The target is bS6, a protein of the small subunit of the bacterial ribosome. Its binding site combines a positively charged helical surface with neighboring strands and loops. The binder is a nanobody, numbered sequentially along its chain.

Target sequence: MTKRRKKLKNYEVLTVFKASLDADEIDKNLSKIEENVNKFEGKIVKVEKIGRKKLAYDIQKFSDGYFVNQIVALPAEKVKEFRRMLKLNDNILRIMLLDITEKAAV

Starting nanobody: QVQLVESGGGLVQAGGTLKLSCAASGSTVNFDEMAWYRQAPGKQRELVASIDPDGDKLYADSVKGRFTISKDNAENTLYLRMNSLKPEDTAVYYCKAIEENSPYNKSYWGQGTQVTVSS

Structure prediction before any mutation:
């Protein structure tokens, strides 16, 4: 009873996709991420397609990546599984995930 | 800088066994997830197996029951034991390691080791 409701924390999630992906492939990857977030009883709060940017150094022979920033609300106990899903996606070259729930005083 | 070096690839007949190793150097960095991927000619790179710090393992359906991933934390080395090899397992096998406690979740790749399974 008392443990059924989960408190959501907000995370800033930056993903860098392979520049070889087209717009439809980017959207499919974002939809898959949203599906998993919903399965984790979270929600996508905001999505910002930043776009193609040059990388500071090449990753897997890519000099550019497609940057997407998201605000994701997740139960804290599901963040590990969410990170694992992202880390194992070969279309993603790099991720950043930060807990921003208590970051207001930055 | 972290470096990953794979070894143990080679030519083997169908039904045979190989054991791949991936030695990680740059010992001041702890790893979160470590994994094996493979890429066959003309195909996209695919996840083969992964292991997290708790020892939780994932396998691609195509290798379940034949491949075993393991990690030696004292030696900082990742292994993939491949049994009952098939020609379809022919690929370059890559080691991947993900940096622990990085806000940007930095990851590293090895150079790959060729596995060739002849009929």
């Amino acid at each position: 009873m008392t443990k059924r409701r989960k408190k959501l924390k907000n995370y800033e999630v930056l993903t860098v996709f392979k520049a070889s992906l087209d717009a439809d492939e980017i959207d499919k990857n974002l939809s898959k991420i949203e599906e998993n977030v919903n399965k984790f009883e979270g929600k996508i709060v905001k999505v910002e397609k930043i776009g193609r940017k040059k990388l500071a150094y090449d990753i897997q022979k890519f000099s550019d990546g497609y940057f997407v920033n998201q605000i994701v609300a997740l139960p804290a106990e599901k963040v590990k599984e969410f990170r694992r899903m992202l880390k194992l996606n070969d279309n993603i070259l790099r991720i950043m995930l930060l807990d921003i729930t208590e970051k207001a005083a930055v | 800088q972290v470096q990953l070096v794979e070894s143990g690839g080679g030519l083997v007949q169908a039904g045979g066994t190989l054991k791949l190793s991936c030695a990680a150097s740059g010992s001041t960095v702890n790893f979160d997830e470590m994994a094996w991927y493979r890429q066959a000619p003309g195909k996209q790179r695919e996840l083969v197996a992964s292991i997290d710090p708790d020892g939780d393992k994932l396998y691609a359906d195509s290798v379940k029951g034949r491949f075993t991933i393991s990690k030696d934390n004292a030696e900082n080395t990742l292994y993939l034991r491949m049994n009952s090899l098939k020609p379809e397992d022919t690929a370059v096998y890559y080691c991947k390691a993900i940096e622990e406690n990085s806000p940007y979740n930095k990851s590293y790749w090895g150079q790959g080791t060729q596995v060739t399974v002849s009929s």

The target's helical surface displays K80, R83, R84, K87 and L88. Its strands contribute L93 to M96, and its loops Y57, I59, Q60, D90 and I92.

All structures and binding changes here are computed predictions, not laboratory measurements. Each variant is built from and compared with the reference, the best design so far.

## Variant 1

Problem: Is predicted binding improved by L58P in CDR2 and P103L in CDR3?

Solution: It appears not; it worsens, and the reference stays. Binder L58 packs against target R84, while P103 only grazes the target's strand. The variant has no reliable pose, so its contacts cannot explain the loss, though moving prolines may disturb both loops.

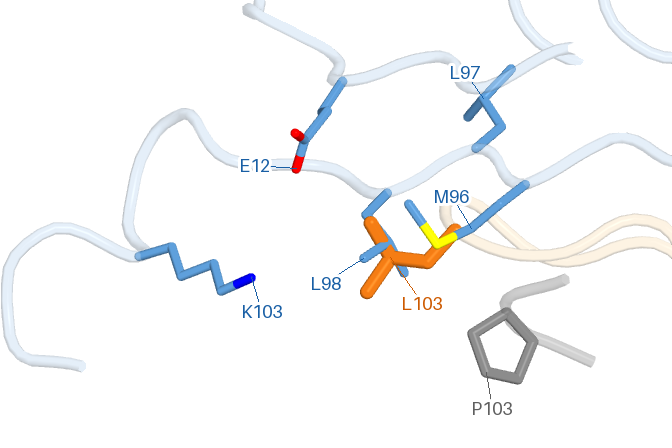
P103L, laid onto the earlier pose near target M96, L97 and L98, with the old side chain gray, the new one orange and target residues blue. In every panel, a dashed line is a polar contact in that particular model; the description keeps to bonds found in a majority of the models.

## Variant 2

Problem: Good or bad for predicted binding: P103G and Y104A in CDR3?

Solution: Good, and both carry forward. Unlike proline, glycine has a backbone NH and great flexibility, and G103 now hydrogen bonds with the backbone of target I95. Binder Y104 lay against target M96, whereas A104 meets target I59.

The pose shifts, adding salt bridges from binder D56, K96 and E100 to target K80, D90 and R83, respectively, while binder D32 loses its bridge to target K87. The smaller residues may let the loop settle differently, but neither can be credited alone.

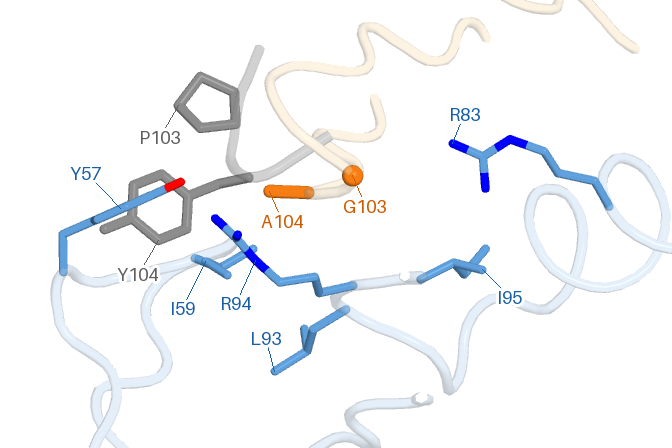
P103G and Y104A, with the old binder laid onto the new pose, near target I59, R94 and I95.

## Variant 3

Problem: Is E33T in CDR1 with A104R in CDR3 predicted to improve on the reference?

Solution: No, it is a step backward and is dropped. Threonine keeps contact with target L88 but loses the glutamate's salt bridge to target R84. Arginine reaches beyond target I59 to Y57 and R94, placing positive charge beside positive charge. Both changes plausibly cost something, despite new polar contacts elsewhere.

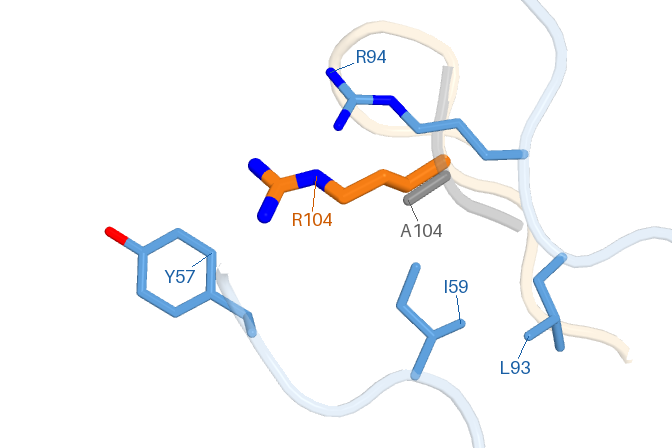
A104R beside target Y57, I59 and R94.

## Variant 4

Problem: Do L58Y in CDR2 and G103W in CDR3 help or hurt predicted binding?

Solution: They hurt greatly, so the reference stands. Binder L58 rests on target E81 and R84, and G103 pairs with the backbone of target I95. No dependable pose emerges with the aromatic replacements. Crowding is possible, especially where tryptophan replaces a residue with no side chain.

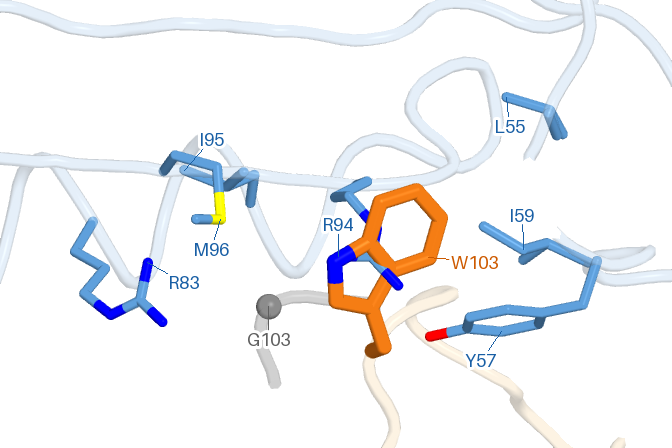
G103W, laid onto the earlier pose, near target R94, I95 and M96.

## Variant 5

Problem: How do N101I, S102F and N105L in CDR3 change predicted binding?

Solution: They boost it greatly, and this becomes the reference. Binder L105 retains the asparagine's backbone hydrogen bonds with target Q60 and L93, and adds packing against target K87, I92, L93 and I95. Leucine suits this patch of hydrophobic side chains and lysine's carbon stem.

Binder F102 keeps serine's backbone bond to target R94, and position 101 remains peripheral. The contacts point toward L105, but its contribution is not isolated.

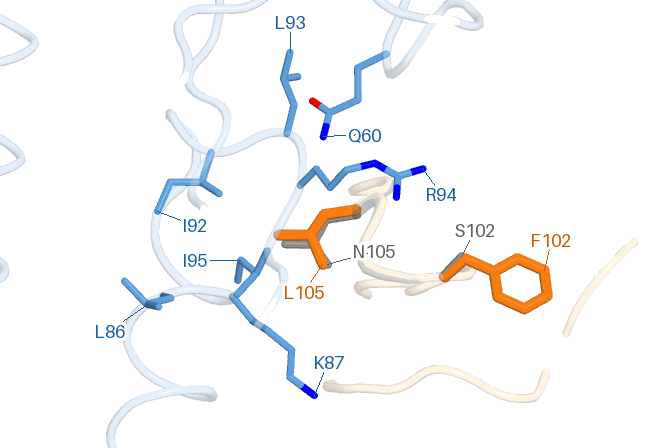
N105L and S102F among target K87, I92, L93, R94 and I95.

## Variant 6

Problem: Is the binder predicted to benefit from D54Y in CDR2 and K96N in CDR3?

Solution: It appears not; predicted binding worsens sharply, and both are discarded. Binder D54 forms a salt bridge with target K80, and binder K96 with target D90. Neutral replacements cannot supply those charge pairs, which may explain why no trustworthy pose is found.

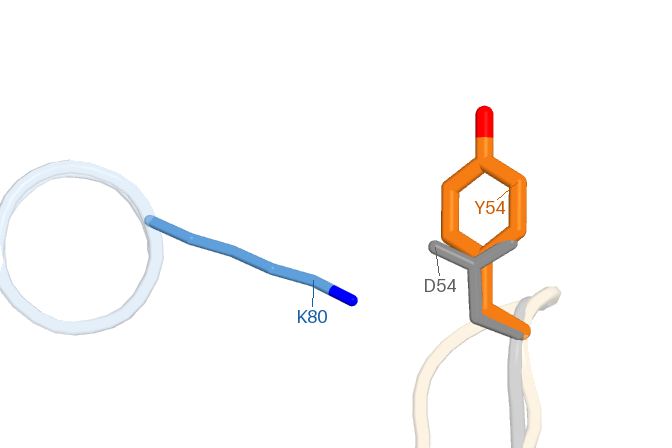
D54Y, laid onto the earlier pose, beside target K80.

## Variant 7

Problem: Good or bad for modelled binding: D56Y in CDR2 and K96Y in CDR3?

Solution: Very bad, leaving the reference unchanged. Binder Y56 keeps the backbone hydrogen bond to target R84 but loses the salt bridge to target K80. Binder Y96 only brushes target D90, which lysine paired with. The rings seem to offer little in return for the lost charges.

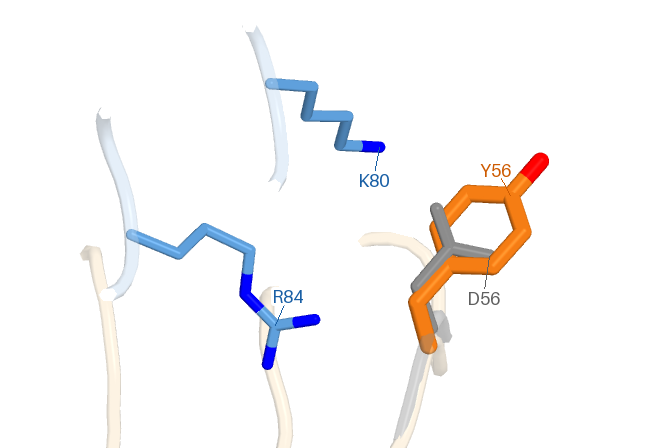
D56Y beside target K80 and R84.

## Variant 8

Problem: Are E100Y and L105Y in CDR3 predicted to be an improvement?

Solution: No, they are a large step backward and are set aside. Binder E100 bridges target R83 and K87, while Y100 makes almost no contact. Binder Y105 hydrogen bonds to target R83 but gives up packing on target I92 and L93, and its backbone pairs with I95 instead of L93.

Binder residues 102 to 104 also lose their contacts, suggesting that the larger ring displaces the loop.

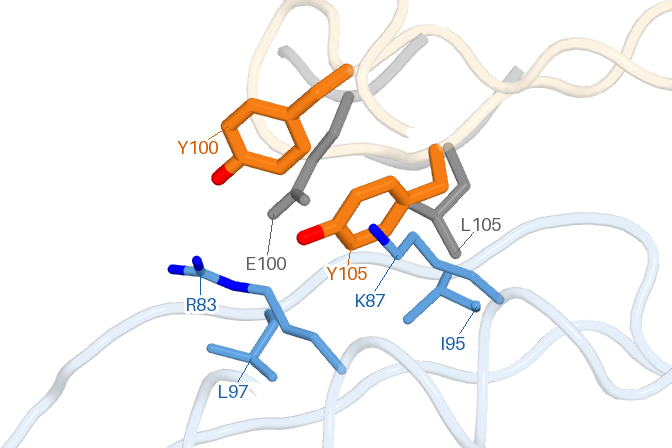
L105Y and E100Y, with the old binder laid onto the new pose, near target R83, K87, I95 and L97.

## Variant 9

Problem: Are D32W in CDR1 and E100Y in CDR3 expected to help or hurt?

Solution: They hurt predicted binding badly, and neither is kept. Binder D32 hardly reaches target K87, but E100 pairs with both it and target R83. The variant cannot be placed reliably. Removing acids beside this basic surface is a likely cause, though tryptophan's bulk may also matter.

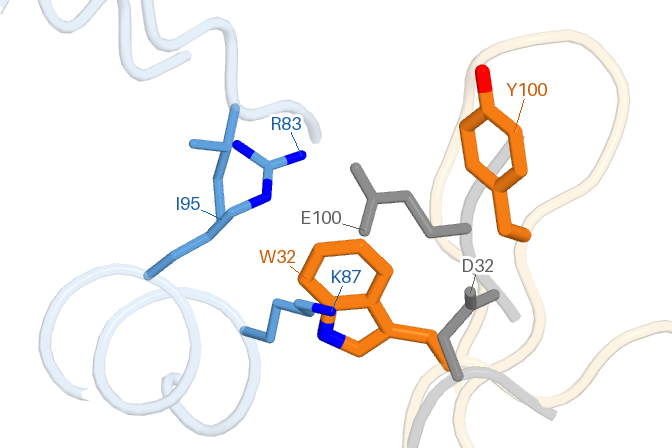
E100Y and D32W, laid onto the earlier pose, near target R83 and K87.

## Variant 10

Problem: What do E33P in CDR1 and I98D in CDR3 do to predicted binding?

Solution: They erode it severely, and the reference remains. Binder E33 bridges to target R84, and both E33 and I98 touch target L88. The new pose is too uncertain to interpret. Proline removes a charge and restricts the backbone, while aspartate is probably a poor neighbor for leucine.

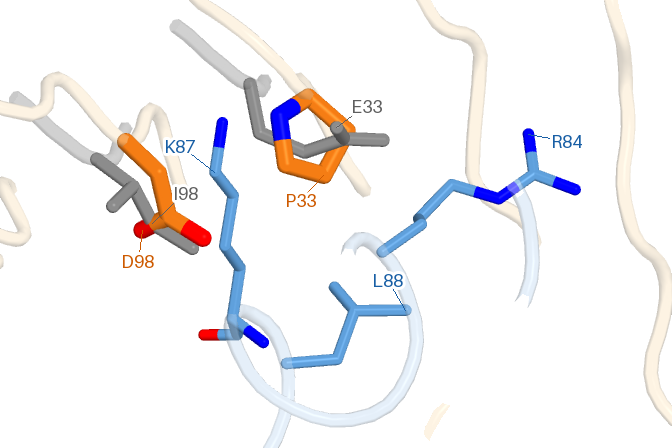
E33P and I98D near target R84, K87 and L88.

## Variant 11

Problem: Is predicted binding improved by K57P in CDR2 and S107N in CDR3?

Solution: It appears so, and both join the reference. Binder S107 scarcely touches target Q60, whereas the longer N107 hydrogen bonds to target D90. Binder position 57 only skims target R84 before and after. Removing its positive charge or stiffening the loop might help, but the contacts do not show this.

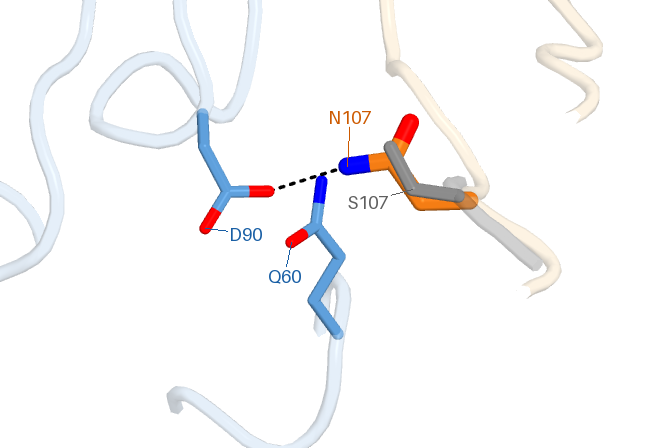
S107N near target Q60 and D90.

## Variant 12

Problem: Good or bad for computed binding: E33I in CDR1 and P57I in CDR2?

Solution: Bad, so the reference holds. Binder I33 packs against target R84, K87 and L88 but cannot form the glutamate's salt bridge to R84. Binder position 57 stays marginal. Extra packing seems a poor substitute for charge, although losing the proline may contribute.

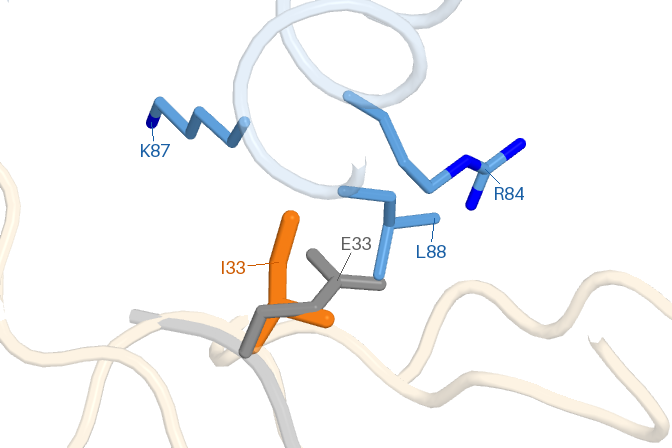
E33I beside target R84, K87 and L88.

## Variant 13

Problem: Is D52N in CDR2 with L105V in CDR3 predicted to beat the reference?

Solution: No, it falls far behind and is dropped. Asparagine still rests on target R84 but loses the aspartate's salt bridges to target K80 and R84; binder D56 also loses its bridge. The shorter valine keeps leucine's backbone bonds but no longer reaches target K87 or I92. Conservative-looking mutations thus remove both charge pairing and packing.

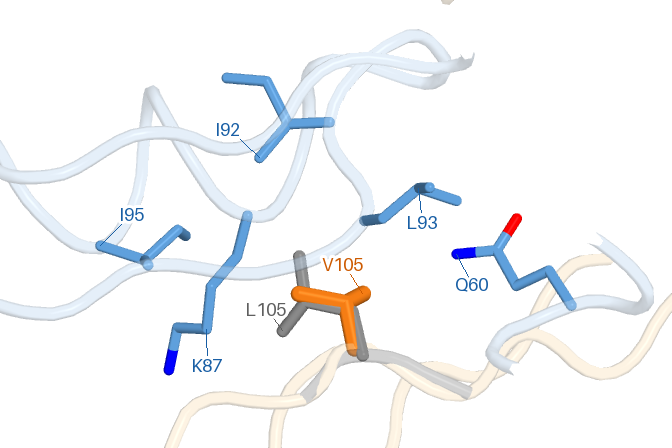
L105V near target K87, I92, L93 and I95.

## Variant 14

Problem: Do S50L and D52Y in CDR2 help or hurt modelled binding?

Solution: They hurt considerably, and neither is retained. Binder Y52 touches target R84 without the aspartate's salt bridges to K80 and R84. Binder L50 contacts target L88 as serine did, but binder E33 and Y37 lose their contacts with that residue. Added bulk may therefore compound the lost charge.

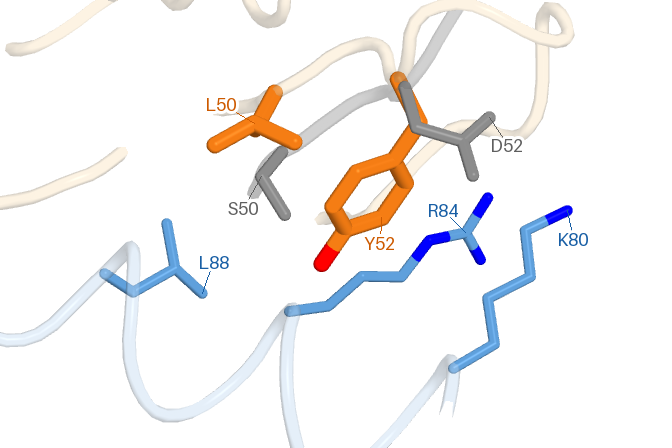
D52Y and S50L near target K80, R84 and L88.

## Variant 15

Problem: How is predicted binding changed by E33Y in CDR1 and G103L in CDR3?

Solution: It drops steeply, and the reference is kept. Binder Y33 lies against target R84 and K87, losing the salt bridge and the contact with target L88. Binder L103 packs against target R94 and M96 but loses glycine's backbone bond with I95. Binder E100 also loses its bridge to target R83. The new packing apparently cannot repay these losses.

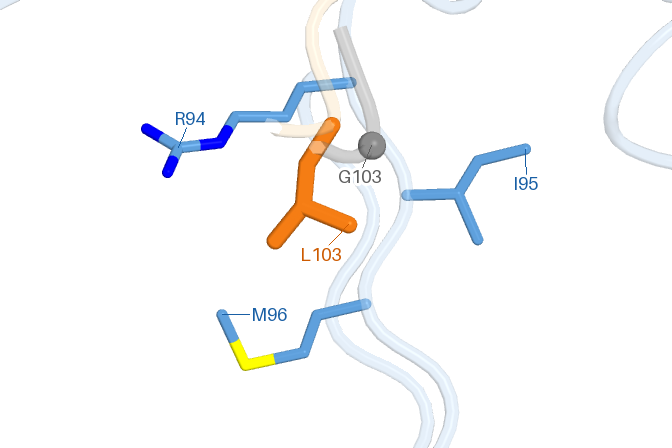
G103L beside target R94, I95 and M96.

## Variant 16

Problem: Is the binder predicted to gain from S50L in CDR2 and I98T in CDR3?

Solution: It appears not; predicted binding is far worse, and both are discarded. Binder I98 packs against target K87 and L88, whereas the smaller, polar threonine only grazes K87. Binder L50 still meets target L88, but binder E33 again loses contact with it, hinting at crowding.

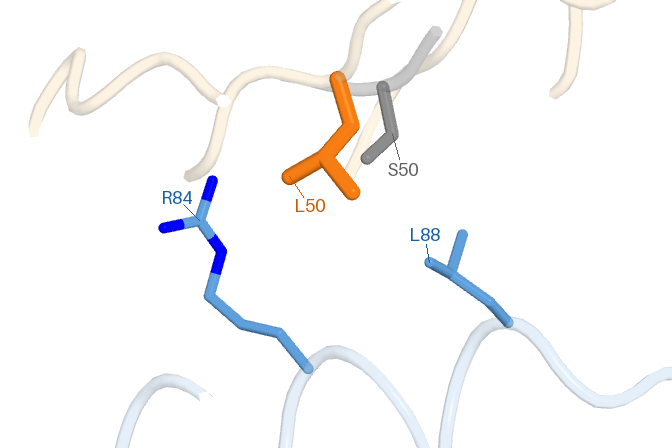
S50L near target R84 and L88.

## What the predictions favor

The best design is variant 11, carrying K57P, N101I, S102F, P103G, Y104A, N105L and S107N. It is predicted to bind far better than the starting nanobody, with a confidently modelled interface.

Final nanobody: QVQLVESGGGLVQAGGTLKLSCAASGSTVNFDEMAWYRQAPGKQRELVASIDPDGDPLYADSVKGRFTISKDNAENTLYLRMNSLKPEDTAVYYCKAIEEIFGALKNYWGQGTQVTVSS

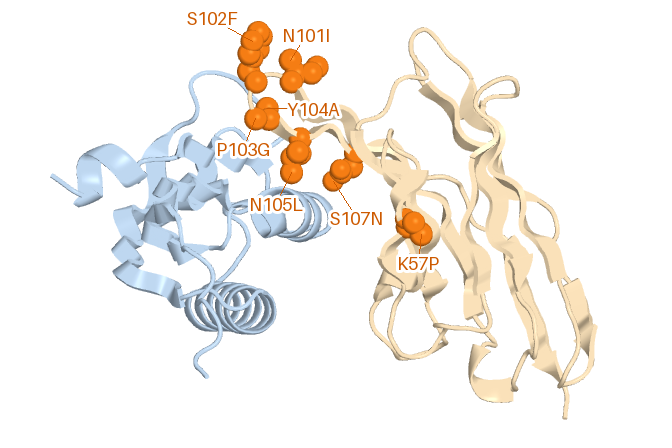
The final complex, with the target pale blue, the binder pale orange and side chains that differ from the start as orange spheres.

The predictions favor acids facing the target's basic helix: binder E33, D52, D54 and D56 around target K80 and R84, and binder E100 at target R83 and K87. Target D90 is met by a positive charge, binder K96, and a hydrogen-bonding amide, binder N107.

Around target L88, they favor hydrophobic binder L47 and I98, a small S50, and the hydrogen bond from framework Y37. Binder L58 rests against target R84. Along the target's strand, they favor backbone hydrogen bonds from CDR3, with glycine at 103, a small residue at 104 and leucine at 105 to fill the patch formed by target K87, I92, L93 and I95.

Because mutations are always tested together, these individual preferences are inferences. The predictions argue against trading salt bridges for neutral bulk, enlarging binder positions 50 and 103, shrinking binder I98 or L105, and placing positive charge beside target R94.